Designing a minibinder against a bacterial homeodomain-like domain-containing protein

Target sequence: MPESYLGVLGIAEALGVSRHAVHKWRTRHPDGSDHPFPEPDVEVDGAPGWRPDRIGDIVRWRDSLPGRGAGGGRPSLARQEYLKEAAARGLDREEAMRTLAAFAVEFPEMTEQELCAWLVGKWRH

Starting binder sequence: SPDEEDEKAVKEYDDLMQDIIILAIKNPKEFLEKYDEFREKLLAFVDVVDEEEVDRALDYLKEEAQ

Here is the predicted structure of the unmutated complex.
């Protein structure tokens, strides 16, 4: 008997969240980020599917997300690259850090490193 | 597929919010002048974001712009 798979709506229902929350998790935590969303077990014509036993993995992924991004530590390579790209676009260091702080308010589930990489990726592509 | 359309809408919302945030920091006077226009554009994405989420973000930016 073939295994049943949960789509985005099925994951959302299992976790008691909207399907939009799951779409946000997938788009903001892609492969290669600090906390990538668990990869689907199958994809059919762009529709992802997970085995039902993957719900535990997704709950652990969600529970492992850091809080709102913190300032203050040593600059990471991601922050340094972000500051260079921001400067090329006319944002001085203070403006770039205020921009990053504003993104942390809007995207509280992303780390500073993830936000920096995401913004640089969008600017270059 | 409906999932691909929703994820595309999330990406479009995130791109628009990125542009608005940068504008609010770089040119706060223009952001405040266009506040209602930006709010209307962001609320076009109600299928992937709710109004409280939009208003929380815009309220923060408004405080920063003043």
């Amino acid at each position: 008997m073939p295994e049943s798979y949960l789509g985005v709506l099925g994951i959302a229902e299992a976790l008691g969240v909207s399907r939009h929350a799951v779409h946000k998790w997938r788009t903001r935590h892609p492969d290669g980020s600090d906390h990538p969303f668990p990869e689907p077990d199958v994809e059919v014509d762009g529709a992802p599917g997970w085995r039902p036993d993957r719900i535990g993995d997704i709950v652990r992924w969600r529970d492992s997300l850091p809080g709102r991004g913190a300032g203050g530590g040593r600059p990471s390579l991601a922050r340094q690259e972000y500051l260079k790209e921001a400067a090329a676009r006319g944002l001085d260091r203070e403006e770039a850090m205020r921009t990053l702080a504003a993104f942390a308010v809007e995207f509280p589930e992303m780390t500073e490193q993830e936000l920096c990489a995401w913004l640089v990726g969008k600017w270059r592509h | 597929s409906p999932d691909e359309e929703d994820e595309k809408a999330v990406k479009e919302y995130d791109d628009l919010m990125q542009d608005i945030i940068i504008l609010a920091i770089k040119n706060p006077k223009e952001f405040l002048e266009k506040y209602d226009e930006f709010r209307e554009k962001l609320l076009a994405f109600v299928d992937v974001v709710d109004e409280e989420e939009v208003d929380r973000a815009l309220d923060y930016l408004k405080e920063e712009a003043q």

The structures and binding effects described here may be plausible, but all were computed and none was measured.

Candidate 1. With Q18E, K26Y and E53H, the complex was predicted to form far less readily than with the starting binder, which remained the reference, or best design so far. No reliable binding mode emerged. Originally, binder Gln18 lay against target Phe103 and Leu119, while binder Lys26 and Glu53 formed salt bridges with target Glu95 and Lys24, respectively. Placing a charge on a hydrophobic patch or losing those ion pairs could each have been costly.

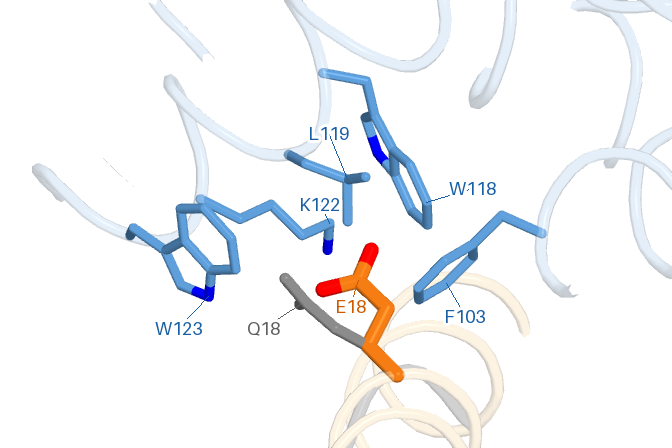
Q18E laid onto the earlier pose near target Phe103, Trp118, Leu119, Lys122 and Trp123, with the old side chain gray, the new one orange and target residues blue. Here and below, any dashes link polar atoms that lie close in one sampled model; the text follows the consensus of the predictions, so the two can differ.

Candidate 2. For predicted binding, V10L, Q18I and I21V were together beneficial. All sit in the binder's first helix. Leu10 kept valine's contacts with target Lys24 and Thr27 and added His23. Ile18 extended from target Phe103 and Leu119 to Trp118 and Lys122, and the smaller Val21 still met target Thr99, Ala102 and Phe103. Replacing an amide with a hydrocarbon at 18 plausibly suited this largely nonpolar surface, although no mutation was tested alone. This became the reference.

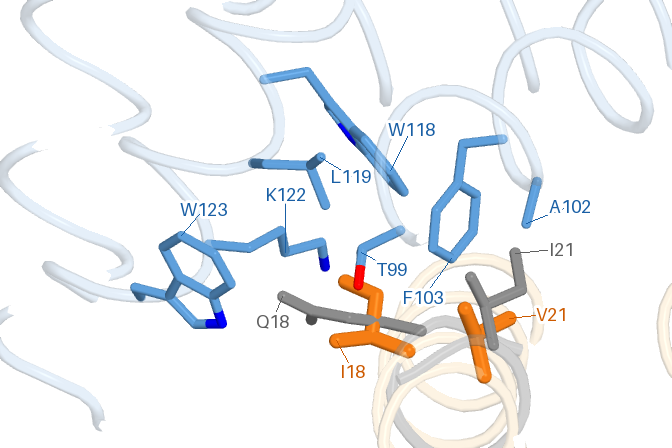
Q18I and I21V beside target Thr99, Ala102, Phe103, Trp118, Leu119 and Lys122.

Candidate 3. The D3Y substitution enhanced predicted affinity. Near the start of the binder's first helix, Asp3 had touched target Val8 and His23. Tyrosine kept both, reached target Ala47 and Pro48, and hydrogen-bonded to target Arg26. A long ring with a polar tip can cover surface and make a hydrogen bond at once, which probably outweighed binder Glu7 losing its hold on target His23. The new reference included Tyr3.

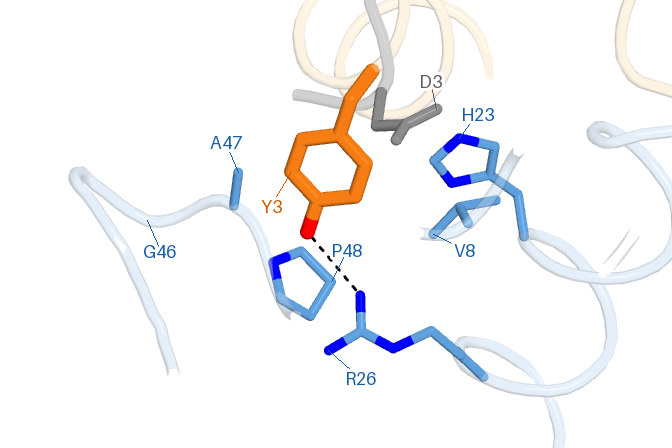
D3Y among target Val8, His23, Arg26, Ala47 and Pro48.

Candidate 4. When the binder underwent I18D, K26L and E53S, the complex was expected to form far less readily, and it could not be placed with confidence. Aspartate put a charge where binder Ile18 had covered target Phe103, Trp118 and Leu119. Leucine could not reproduce binder Lys26's bonds to target Glu95 and the Gly90 backbone, and Ser53 lacked the charge that had paired with target Lys24 and Arg28. As in candidate 1, these positions changed together, so their effects could not be separated. The reference stood.

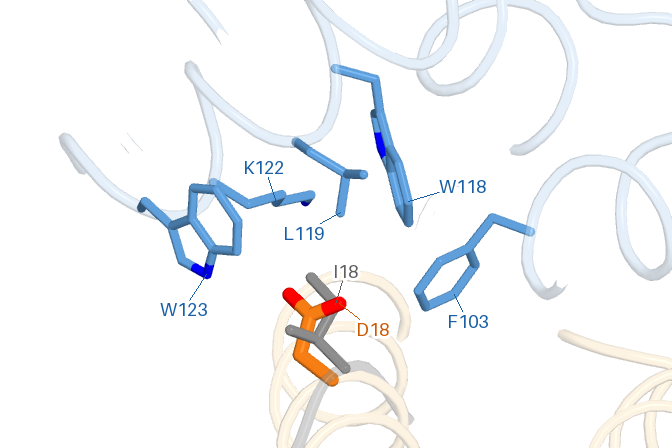
I18D laid onto the earlier pose, near target Phe103, Trp118, Leu119, Lys122 and Trp123.

Candidate 5. For modelled binding, Y13F with D47R was harmful, and the pair was dropped. Binder Tyr13, in the first helix, had hydrogen-bonded to target Glu106, whereas phenylalanine has no hydroxyl and made no lasting contact. Binder loop position 47 kept its hydrogen bond to target His20, which came from the backbone. The missing hydroxyl was the likelier cause, though the charge reversal at 47 may have contributed.

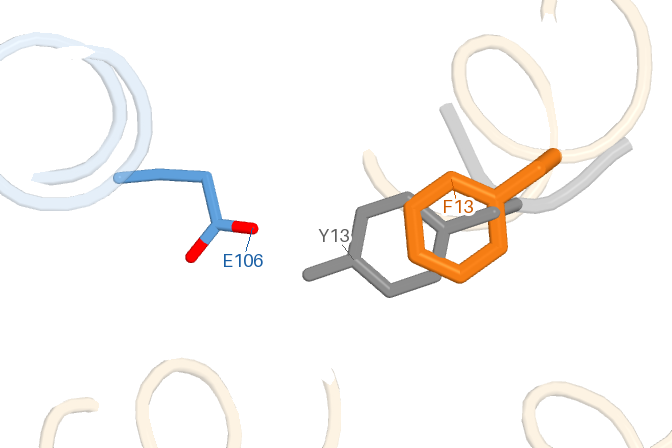
Y13F next to target Glu106.

Candidate 6. The I18F substitution reduced predicted affinity. The binder's new ring retained target Phe103, Leu119 and Lys122 but exchanged Trp118 for Trp123. Nearby, binder Asp14 lost its salt bridge to target Lys122 as Asp15 gained one, and binder Ile22 left target Leu91. Hydrophobicity alone was evidently not enough at 18, where the bulkier ring probably disturbed the seating of the helix. Isoleucine stayed.

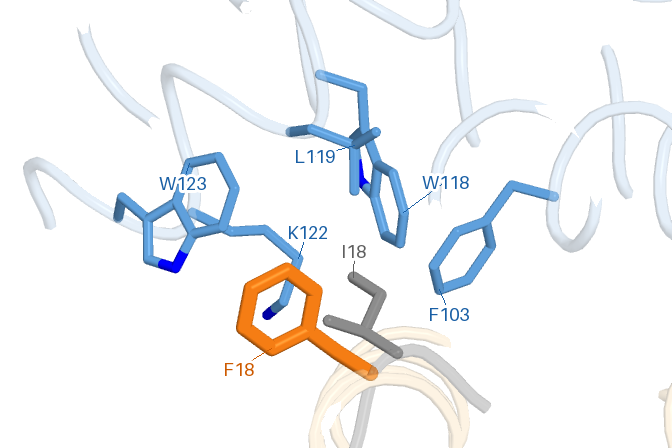
I18F against target Phe103, Trp118, Leu119, Lys122 and Trp123.

Candidate 7. With K11R, M17F and Y60F, the complex was computed to form far less readily, and none was kept. Binder position 11 only grazed the target before and after. Binder Phe17 met target Phe103 and Glu106, as methionine had. In the binder's third helix, Phe60 kept tyrosine's contacts with target Ala102 and Val105 and added Ala101. Binder Asp14 and Ile22 again lost target Lys122 and Leu91, respectively, but the contacts did not explain so large a decline.

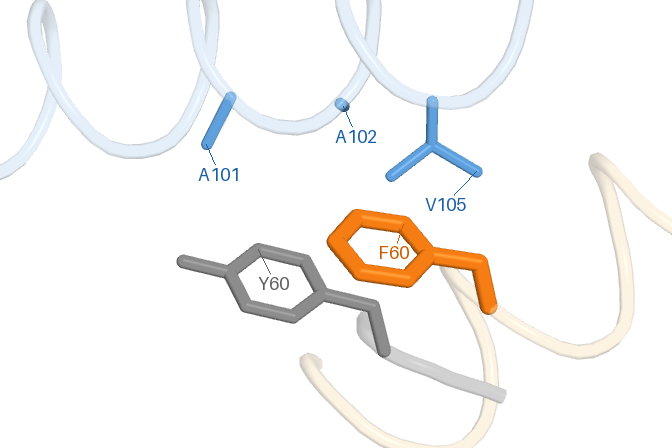
Y60F beside target Ala101, Ala102 and Val105.

Candidate 8. For binding, D6Q with I22F was predicted to be harmful, leaving the reference unchanged. Binder Asp6 had formed a salt bridge with target Arg19 and touched His23, and neutral glutamine held neither. Farther along the first helix, Phe22 met target Leu91 just as isoleucine had, while binder Ile25 lost target Thr99. Either the missing charge or crowding by the ring could have been responsible.

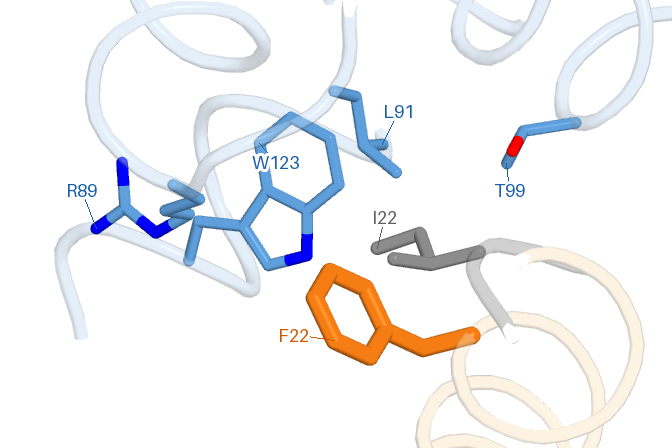
I22F near target Arg89, Leu91, Thr99 and Trp123.

Candidate 9. The V21A and R56I substitutions greatly reduced predicted affinity, gave no dependable model of the complex and were discarded. Binder Val21 had nestled against target Thr99, Ala102 and Phe103, a space alanine would probably underfill. Binder Arg56, in the third helix, had touched target Pro108 and hydrogen-bonded to the backbone of Val105 and Glu106. An isoleucine side chain cannot donate such bonds. Either loss, or both, may have mattered.

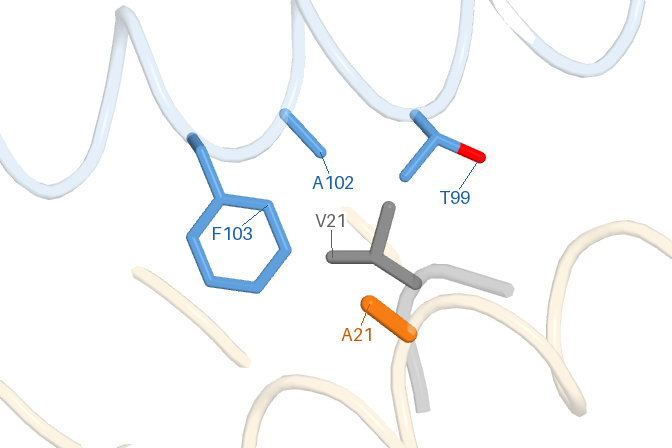
V21A facing target Thr99, Ala102 and Phe103.

Candidate 10. When the binder underwent D14E and E53N, the complex was predicted to form more readily. In the first helix, the longer Glu14 preserved aspartate's contact with target Trp118 and salt bridge to Lys122, and also reached target His20. Binder Asp15 paired with that lysine too. In the third helix, Asn53 gave up glutamate's salt bridges to target Lys24 and Arg28 and only brushed target Ser18 and Glu106. Greater reach at 14 or removal of a charge near target Glu106 might have paid for that loss. Both mutations entered the reference.

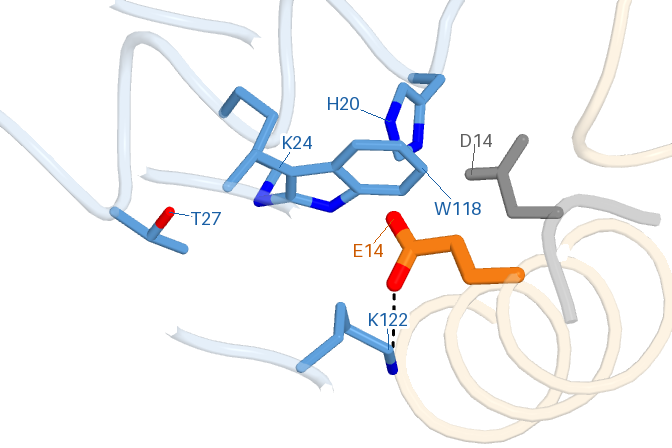
D14E among target His20, Lys24, Thr27, Trp118 and Lys122.

Candidate 11. For predicted binding, P2E, E4A and D6E were inconsequential. In the current reference, binder Pro2 only skimmed target Asp45, and binder Glu4 and Asp6 had no persistent partner. None of the replacements found one, suggesting that these positions at the start of the helix now contributed little. The reference was retained.

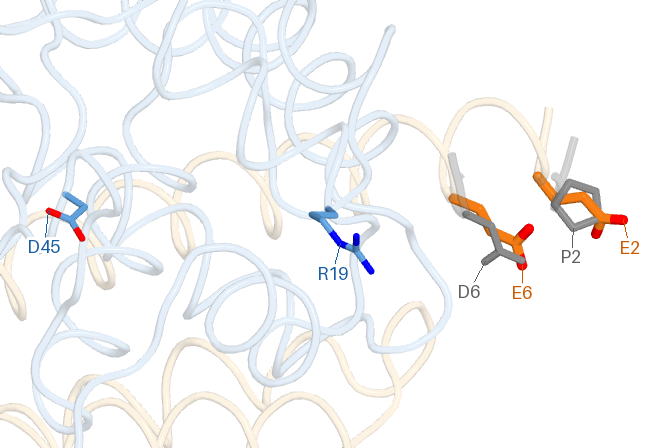
P2E and D6E with target Arg19 and Asp45.

Candidate 12. The E4A and N53E substitutions reduced predicted affinity and were not adopted. Binder position 4 stayed off the target. Where binder Asn53 had made only glancing contacts, glutamate hydrogen-bonded to target His20 but also pressed against target Glu106. Since E4A had been tolerated in candidate 11, repulsion between the two carboxylates was the more likely cause.

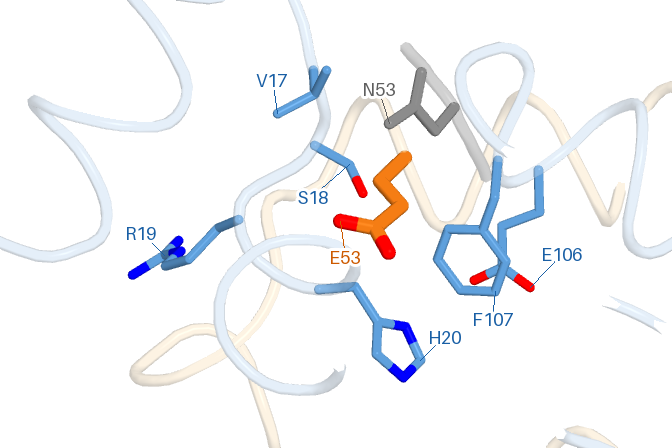
N53E near target Ser18, His20, Glu106 and Phe107.

Candidate 13. With E4A, D6E and N53E, the complex was expected to form less readily, so the reference held. Binder Ala4 remained uninvolved, while binder Glu6 gained a salt bridge to target Arg19 and touched His20 and His23. Binder Glu53 paired with target Lys24 and Arg28 and met Phe107, yet again sat beside target Glu106. The added salt bridges apparently did not offset that like-charge encounter, a reminder that more contacts need not mean a better design.

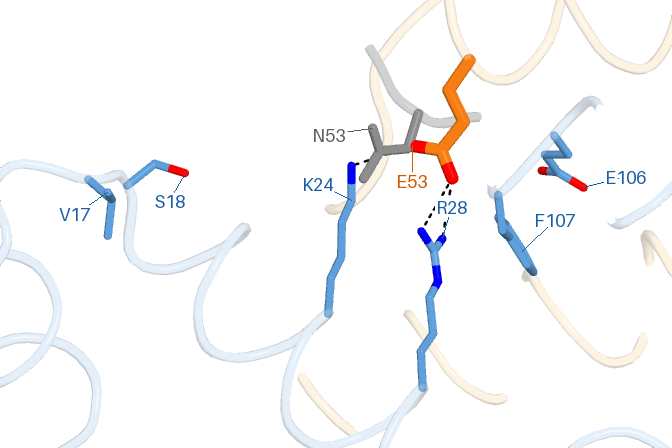
N53E with target Lys24, Arg28, Glu106 and Phe107.

Candidate 14. For computed binding, E40A with N53E was harmful, and the reference was kept. Position 40, in the binder's second helix, had no stable target contact in either form. Binder Glu53 now hydrogen-bonded to target Ser18 and lay against Glu106 and Phe107. Across candidates 12 to 14, its polar partners varied while the nearness of target Glu106 and the decline recurred, strengthening the case for a neutral residue here.

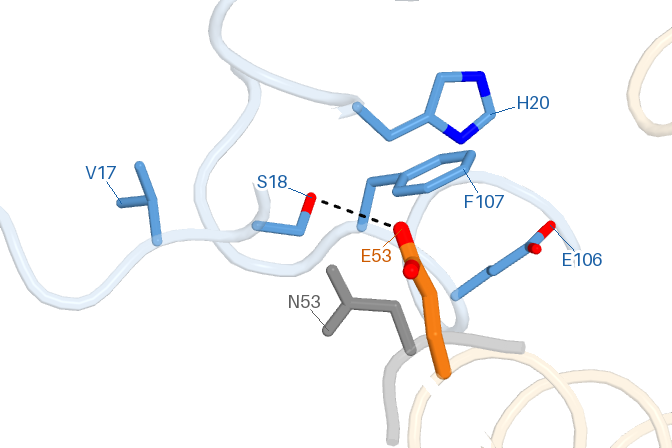
N53E beside target Ser18, His20, Glu106 and Phe107.

Candidate 15. The E63R substitution was roughly neutral with respect to predicted affinity. Neither side chain engaged the target from this site late in the binder's third helix, which probably explains why even a charge reversal mattered so little. Glu63 stayed in the reference.

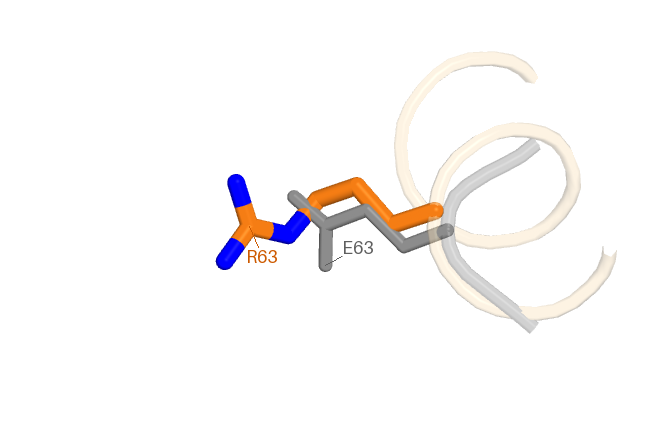
E63R, with no target residue close enough to be drawn.

Candidate 16. When the binder underwent D6E and F45Y, the complex was predicted to form about as readily. Binder Glu6 came only fleetingly within reach of target Arg19, and position 45 in the binder's second helix stayed clear of the target with either ring. These conservative mutations added no firm interaction and were not carried forward.

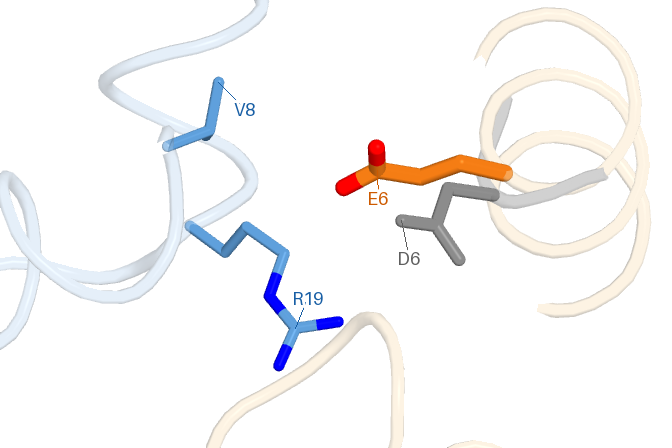
D6E near target Val8 and Arg19.

Candidate 17. For predicted binding, E7N, L10Q and E64V were very harmful and did not replace the reference. Binder position 7 had no regular partner before or after. Binder Leu10 had rested on target His20 and His23, whereas polar Gln10 left both and merely grazed target Phe107. Binder Val64 lay more firmly on target Arg98 than glutamate had but lacked the complementary charge. Binder Arg56 also lost target Pro108 and its bond to the Glu106 backbone. Losing leucine's packing was a plausible cause, though it was not isolated.

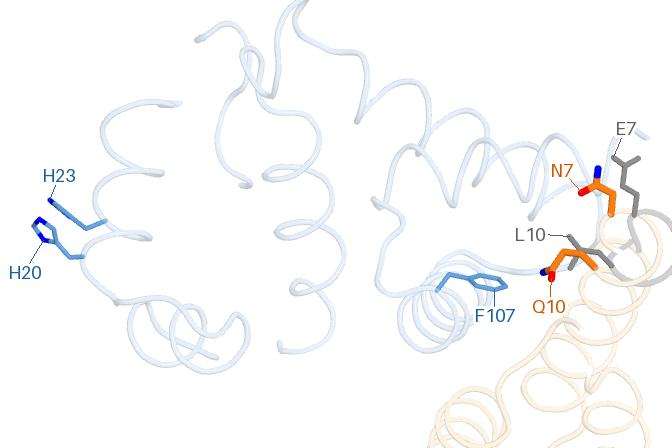
L10Q and E7N with target His20, His23 and Phe107.

The best design overall was candidate 10, which carried D3Y, V10L, D14E, Q18I, I21V and E53N. Its interface was modelled with confidence, and it was predicted to bind far better than the starting binder.

Final binder sequence: SPYEEDEKALKEYEDLMIDIVILAIKNPKEFLEKYDEFREKLLAFVDVVDEENVDRALDYLKEEAQ

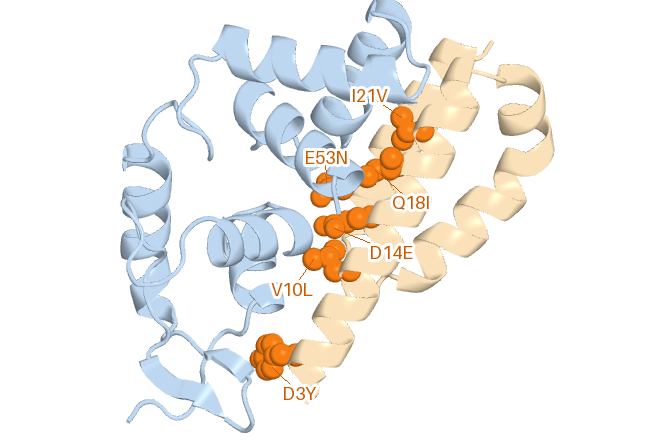
The whole final complex, with the target pale blue, the binder pale orange and side chains that differ from the start shown as orange spheres.

The predictions favored a first helix with a row of moderately sized hydrophobic side chains. Binder Met17, Ile18 and Val21 gathered around target Phe103, with Ile18 also covering target Trp118 and Leu119. Binder Leu10 met target His20 and His23, Ile22 met target Leu91, and Ile25 met target Glu95, Arg98 and Thr99. From the third helix, binder Tyr60 and Leu61 covered the surface around target Ala102. Tyrosine was also favored at binder position 3, although its contacts did not persist in the final model.

Around this core, the favored design offered matched polar groups: a hydroxyl at binder position 13 for target Glu106, acids at 14 and 15 for target Lys122, lysine at 26 for target Glu95 and the Gly90 backbone, and arginine at 56 for the backbone of target Val105 and Glu106. Binder positions 2, 4, 45 and 63 appeared tolerant of the changes tried.

The predictions argued most clearly against phenylalanine at binder position 18 and glutamate at 53, where neutral asparagine fared better beside target Glu106. Less certainly, since these mutations came in groups, they disfavored an acid at 18, glutamine at 10, alanine at 21, phenylalanine at 17 or 22, and removal of the polar groups at 13, 26 and 56.